# Editing a nanobody against a BolA family regulator

The target was a BolA family transcriptional regulator from Alphaproteobacteria.

Target sequence: MNAKIKISTSIEQKLKKEFSPIKLIIQDVSEMHRGHAGFKEGGESHFIIKIKSNFFKNMNKLQIHRSINEVLNEEWANGVHSISIQTEF

Starting nanobody, numbered sequentially along the chain: QVQLQESGGGLVQAGGSLRLSCAASGGTSRIRFMAWFRQAPGKAREFAAGINLVIDMTDYEDSVKGRFTISRDNAKNTMYLQMNSLKPEDTAVYYCAAREKYSLLIPTSESEYDYWGKGTQVTVSS

Here is the predicted structure of the unmutated complex.
């Protein structure tokens, strides 16, 4: 990819493709972590992801977290410091 | 690169059992899926069983469900296929395959797999 896409947009595209979520909310919470490890000016370092998917019916929380993190391995490499995954909301 | 070596094939009577092994070496930490494909005489190579190594979930082709079971030994980088209640229709060359790219569902098309073993013959006599 030659153009730089926002990390939040890349996260949304990948999670929609892989999990076909019924509901997906991605919150950039980087400003709440100003002054702490991993903070990056301009945001996109700390996220809360709220996701509901029928694929999770047969998965426990650890499996869901591992699968999401593998889907987002490039985003972890490109500056994401923290992702909180919520499946009950 | 990743190398895969199958073993454990042979001749067995119908109703019998065999266990196949697939030993992996060379960069195995990058592998996200392993699978068994099989090619019966005169037929295309087709998915039989697979495992998502990230979440330890398995999937099986309908004709082998309940008879075949994948397991693994992470210390030996080895995947096994326990084949029980074997039928003449299970006669095939069995191939081990591996894939690096992650997806949620286990890929069942051979074109999705990056690395292949040489195969091991399983012959089930009636």
């Amino acid at each position: 990819m030659n153009a730089k896409i926002k990390i939040s947009t890349s996260i949304e595209q990948k999670l929609k493709k892989e999990f076909s979520p019924i509901k997906l909310i991605i919150q950039d919470v980087s400003e709440m972590h100003r002054g702490h490890a991993g903070f990056k000016e301009g945001g996109e370092s700390h996220f809360i992801i709220k996701i509901k998917s029928n694929f999770f019916k047969n998965m426990n929380k650890l499996q869901i977290h591992r699968s999401i993190n593998e889907v987002l391995n490039e985003e972890w490499a490109n500056g994401v410091h923290s992702i909180s995954i919520q499946t009950e909301f | 690169q990743v190398q895969l070596q199958e073993s454990g094939g042979g001749l067995v009577q119908a109703g019998g059992s065999l266990r196949l092994s697939c030993a992996a070496s060379g960069g195995t930490s990058r592998i996200r899926f392993m699978a068994w494909f099989r090619q019966a005489p005169g037929k295309a190579r087709e998915f039989a069983a697979g495992i998502n190594l990230v979440i330890d979930m398995t999937d099986y082709e309908d004709s082998v469900k309940g008879r075949f079971t994948i397991s693994r030994d992470n210390a030996k980088n080895t995947m096994y296929l326990q084949m029980n209640s074997l039928k003449p229709e299970d006669t095939a060359v069995y191939y081990c395959a591996a894939r690096e790219k992650y997806s949620l569902l286990i890929p069942t098309s051979e074109s999705e797999y990056d690395y292949w073993g040489k195969g091991t013959q399983v012959t089930v006599s009636s």

All structures and binding effects here came from computation, not measurement.

## Arg32→Val

In the binder's CDR1, Arg32 lay against the target's helical Glu70 and formed a salt bridge with it. Arg32→Val produced much weaker predicted binding than the working design, at this point the starting nanobody. The mutant had no reliable pose, perhaps because short, uncharged valine could not pair with the glutamate.

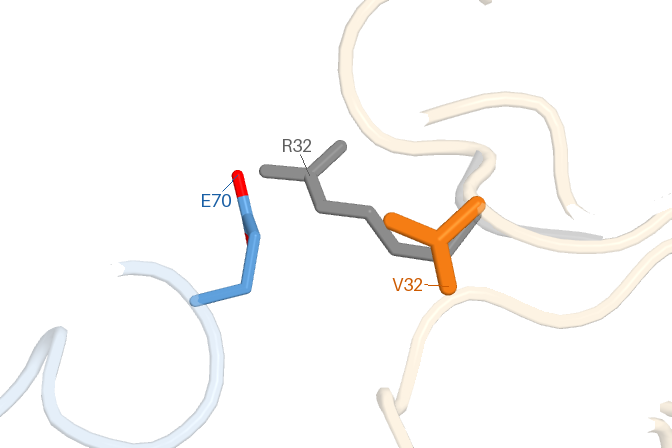
Arg32→Val on the earlier pose near target Glu70, with the old side chain gray, the new one orange and target residues blue. Here and below, any dashes link polar atoms that lie close in one sampled model; the text goes by what most predictions agree on, which may be fewer bonds.

## Val54→Pro

Val54, in CDR2, rested on the target's Arg66 and Glu70. The binder bearing Val54→Pro was predicted to badly underperform the working design. It could not be placed with confidence. Proline restricts the backbone and may have distorted the loop.

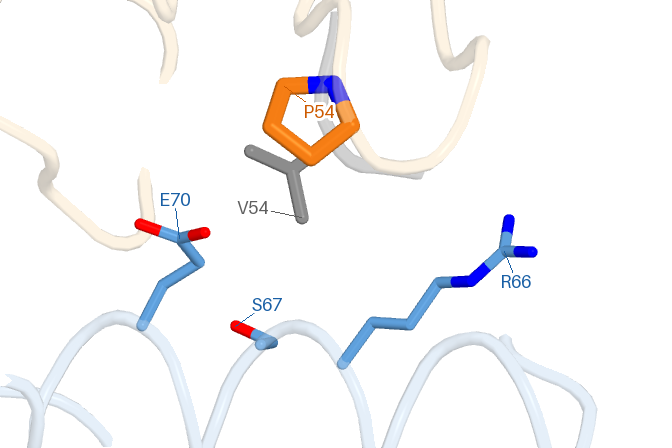
Val54→Pro on the earlier pose, with target Arg66, Ser67 and Glu70.

## Ile55→Phe

CDR2's Ile55 touched the target's Gln63, sharing a backbone hydrogen bond with it. In terms of predicted binding, Ile55→Phe was a long step backward. No trustworthy pose emerged. The ring may have been too bulky to sit against this helix.

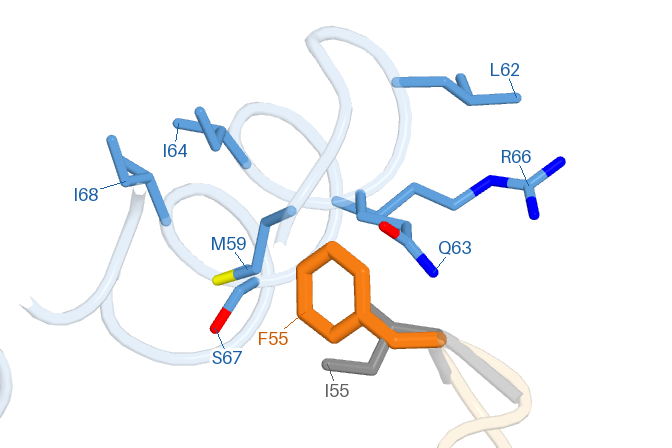
Ile55→Phe on the earlier pose, with target Met59, Gln63, Arg66 and Ser67.

## Met57→Lys

Met57, also in CDR2, only grazed the target's Asn58, Met59 and Gln63. The modelled interface after Met57→Lys was plausibly more stable, and the edit entered the working design. Lysine lay against Asn58, in a target loop, and hydrogen-bonded to its backbone. The gain probably came from its amine, a donor that methionine lacks.

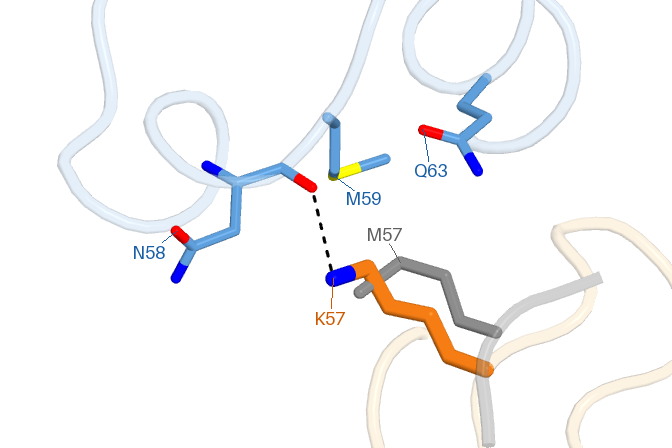
Met57→Lys, with target Asn58, Met59 and Gln63.

## Phe33→Leu

Phe33, in CDR1, had no lasting contact with the target. Swapped into the working design, Phe33→Leu boosted predicted binding and was kept. Leucine made no steady contact either, so the contacts did not explain the gain.

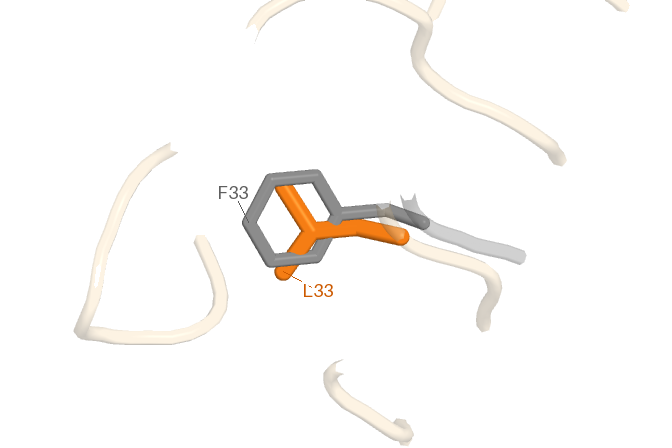
Phe33→Leu, with no target residue close enough to be drawn.

## Tyr102→Ser

In CDR3, Tyr102 hydrogen-bonded to the target's Ser67 and covered Ser67, Glu70 and Val71. Tyr102→Ser produced far weaker computed binding, and the mutant's pose was uncertain. Serine retained a hydroxyl but presumably lacked the reach and surface that the ring provided.

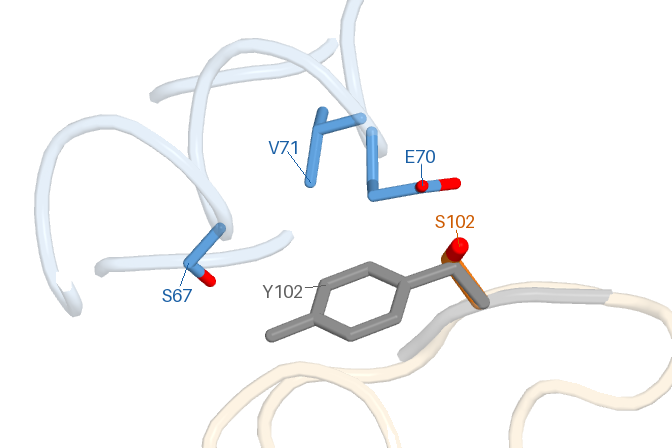
Tyr102→Ser on the earlier pose, with target Ser67, Glu70 and Val71.

## Tyr102→Lys

This mutant put a long, positive side chain where the binder's tyrosine met target Ser67, Glu70 and Val71. The binder bearing Tyr102→Lys fell far short of the working design in predicted binding. No dependable pose was found, suggesting that a charge complementary to Glu70 could not replace a flat ring.

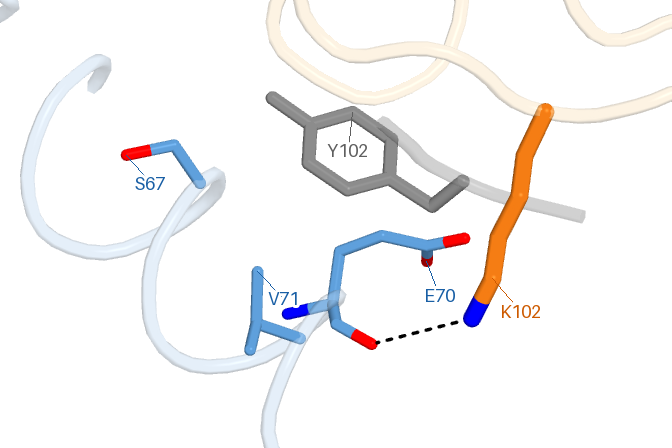
Tyr102→Lys, with target Ser67, Glu70 and Val71.

## Ser103→Arg

CDR3's Ser103 just brushed the target's helical Glu18. In terms of predicted binding, Ser103→Arg was an improvement over the working design, and it was carried forward with Lys57 and Leu33. Arginine formed a salt bridge with Glu18. Its length and positive charge likely turned a marginal contact into a useful one.

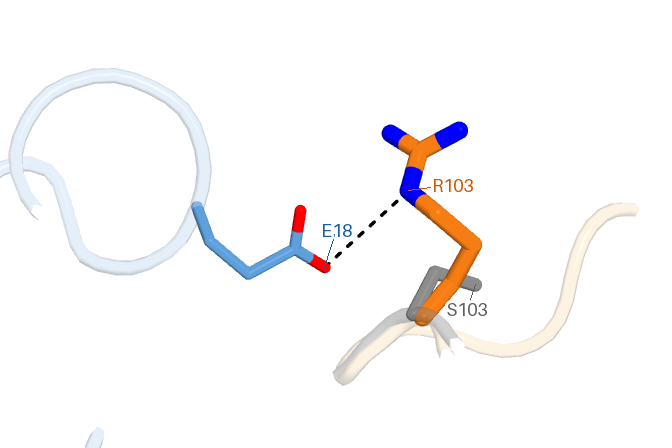
Ser103→Arg, with target Glu18.

## Val54→Ile

This edit lengthened the binder's valine, which sat on target Arg66 and Glu70, by a methyl group. The modelled interface after Val54→Ile was plausibly as stable as before, and valine stayed. Isoleucine touched the same residues. Both side chains are branched and nonpolar, and the extra carbon apparently added little.

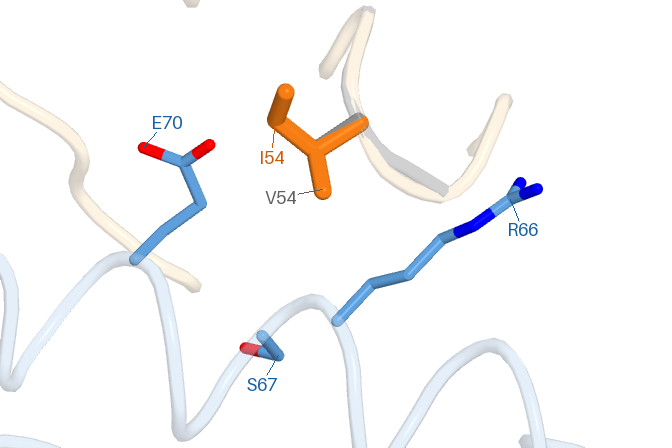
Val54→Ile, with target Arg66, Ser67 and Glu70.

## Ile55→Asp

The binder's Ile55 by now lay against target Met59 as well as Gln63, keeping its backbone hydrogen bond to the latter. Swapped into the working design, Ile55→Asp severely impaired predicted binding. The mutant had no convincing pose. Together with the phenylalanine result, this suggested a site needing both nonpolar character and a compact shape.

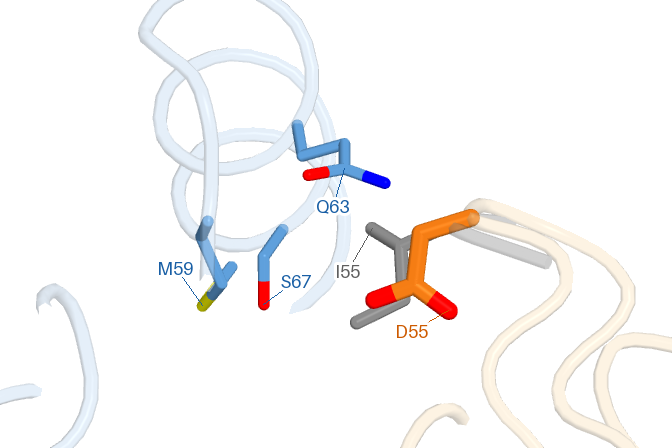
Ile55→Asp on the earlier pose, with target Met59, Gln63 and Ser67.

## Arg32→Met

This mutant placed a long, neutral side chain where the binder's arginine paired with target Glu70. Arg32→Met produced weaker predicted binding, though the loss was smaller than valine's had been. Methionine still leaned on Glu70 but formed no salt bridge. Length seemed to preserve the packing, while the positive charge added something further.

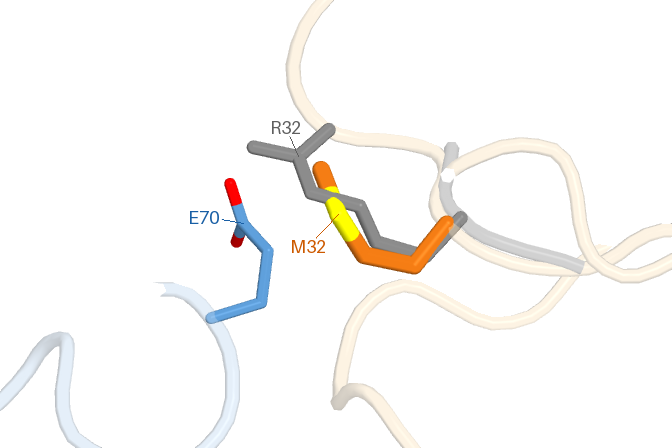
Arg32→Met, with target Glu70.

## Tyr102→Arg

Arginine, with its flat, charged tip, replaced the binder's tyrosine over target Ser67, Glu70 and Val71. The binder bearing Tyr102→Arg was computed to underperform the working design by a wide margin. Its placement was unreliable. As with lysine, a flexible cation was apparently a poor match for this patch.

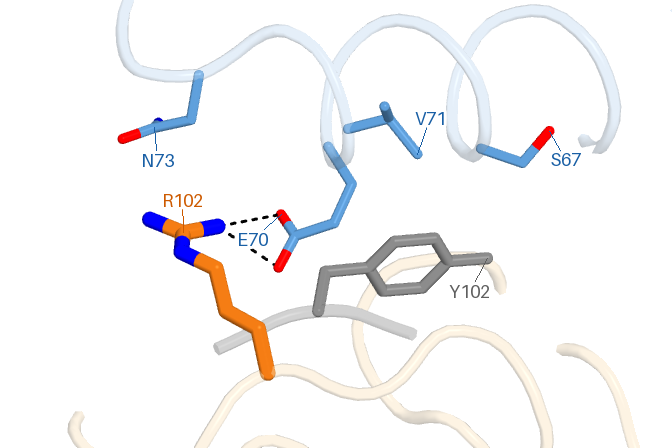
Tyr102→Arg, with target Ser67, Glu70, Val71 and Asn73.

## Tyr102→His

This edit set a smaller aromatic ring where the binder's tyrosine hydrogen-bonded to target Ser67. In terms of predicted binding, Tyr102→His was a major step backward, and no credible pose resulted. Histidine may have been too short and polar to reach Ser67 while covering Val71.

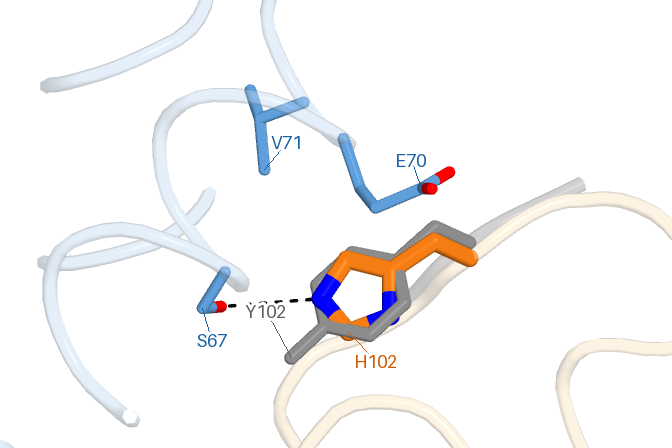
Tyr102→His, with target Ser67, Glu70 and Val71.

## Leu104→Tyr

CDR3's Leu104 nestled against the target's Glu18, Phe19, Phe55 and Met59, with a backbone hydrogen bond to Glu18. The modelled interface after Leu104→Tyr was plausibly far less stable. Tyrosine kept those contacts and added a hydrogen bond to the Phe55 backbone, but the binder's Lys57 lost its bond to target Asn58. The larger ring may have shifted the binder, although the contacts only partly explained so large a loss.

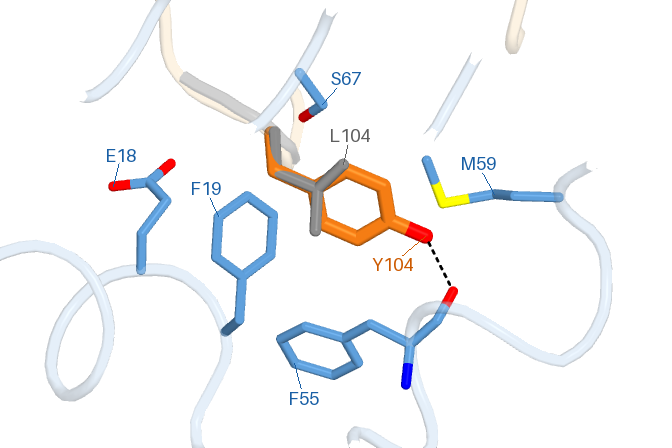
Leu104→Tyr, with target Glu18, Phe19, Phe55, Met59 and Ser67.

## Val54→Ser

Here a small polar residue replaced the binder's valine against target Arg66 and Glu70. Swapped into the working design, Val54→Ser sharply impaired computed binding. Serine touched Glu70 and hydrogen-bonded to it, but lost Arg66. Since isoleucine had been tolerated, branched nonpolar bulk probably mattered more here than a hydrogen bond.

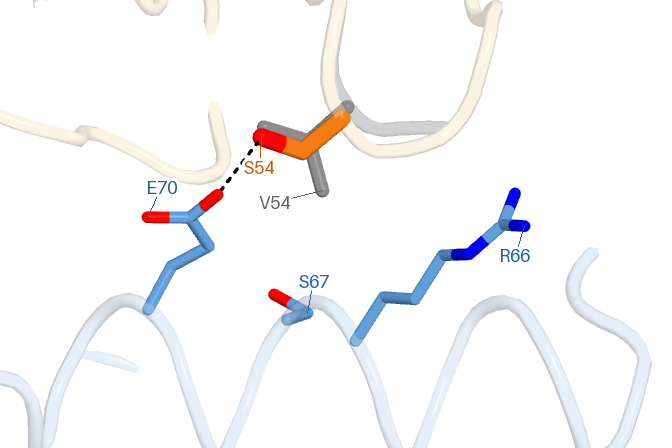
Val54→Ser, with target Arg66, Ser67 and Glu70.

## Leu104→Asp

This mutant introduced a negative charge where the binder's leucine met target Glu18, Phe19, Phe55 and Met59. Leu104→Asp produced much weaker predicted binding, and the pose became doubtful. A carboxylate would be costly to bury among nonpolar side chains and might also be repelled by Glu18.

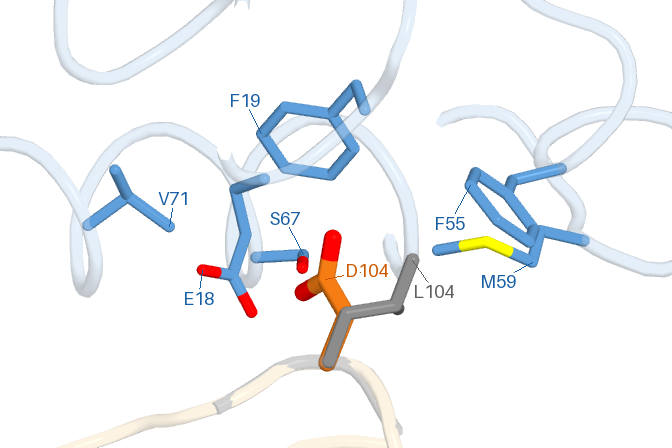
Leu104→Asp on the earlier pose, with target Glu18, Phe19, Phe55 and Met59.

## Leu105→Phe

Leu105, in CDR3, rested on the target's Phe55. The binder bearing Leu105→Phe was predicted to perform like the working design, so leucine was retained. Phenylalanine met the same target ring, suggesting that either hydrophobic shape could serve here.

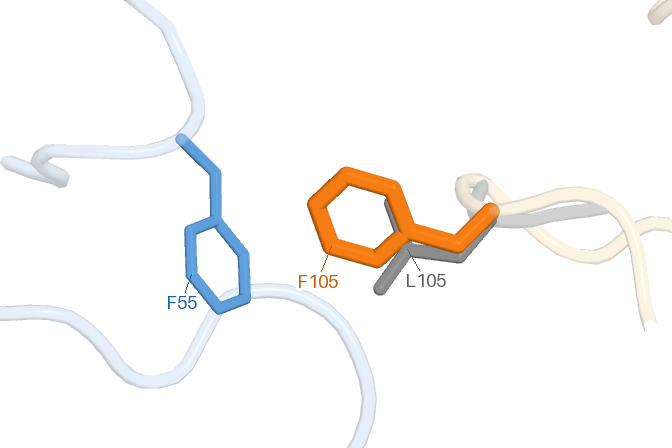
Leu105→Phe, with target Phe55.

## Tyr102→Asn

An amide replaced the binder's tyrosine on target Ser67, Glu70 and Val71. In terms of predicted binding, Tyr102→Asn was a large step back from the working design. No well-defined pose emerged. Asparagine can form hydrogen bonds but, like the other replacements, probably could not reproduce tyrosine's broad ring and distant hydroxyl.

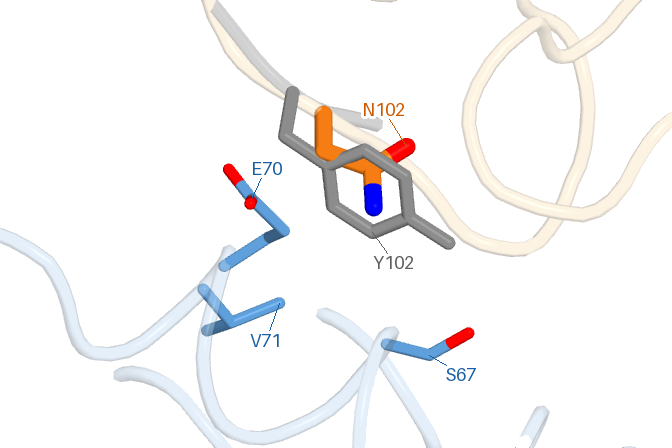
Tyr102→Asn, with target Ser67, Glu70 and Val71.

## The final design and the target's preferences

The best design combined Phe33→Leu, Met57→Lys and Ser103→Arg. Its predicted binding was far better than the starting nanobody's, and its interface was modelled with confidence.

Final sequence: QVQLQESGGGLVQAGGSLRLSCAASGGTSRIRLMAWFRQAPGKAREFAAGINLVIDKTDYEDSVKGRFTISRDNAKNTMYLQMNSLKPEDTAVYYCAAREKYRLLIPTSESEYDYWGKGTQVTVSS

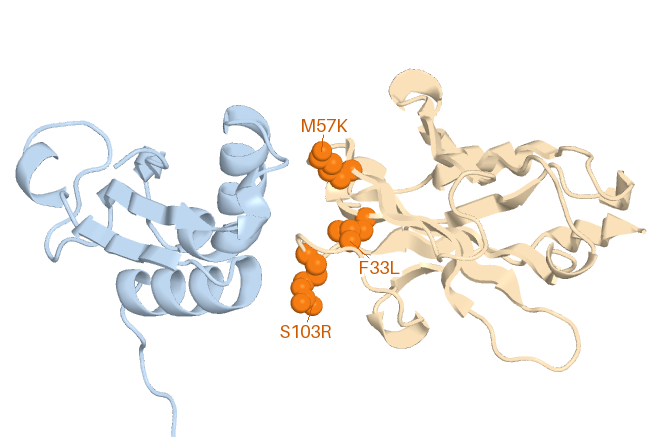
The final complex, with the target pale blue, the binder pale orange and side chains that differ from the start as orange spheres.

The predictions favored closely fitted side chains along the target helix running through Gln63 to Val71. Binder position 102 needed tyrosine, among the residues tried, to cover Ser67, Glu70 and Val71. Position 54 suited valine or isoleucine against Arg66 and Glu70, and position 55 suited isoleucine against Met59 and Gln63. On the hydrophobic patch of target Phe19, Phe55 and Met59, leucine was preferred at binder position 104, while position 105 accepted leucine or phenylalanine against Phe55.

Around these contacts, the predictions favored long, positive binder side chains with a specific partner: Arg32 with target Glu70, Arg103 with Glu18, and Lys57 with the Asn58 backbone. Leucine was also preferred to phenylalanine at binder position 33, without a steady target contact.

The changes to avoid, according to the predictions, were neutral residues at binder position 32, proline or serine at 54, aspartate or a large ring at 55 or 104, and small polar or positive replacements at 102. A new hydrogen bond was not enough when it came at the expense of an existing contact.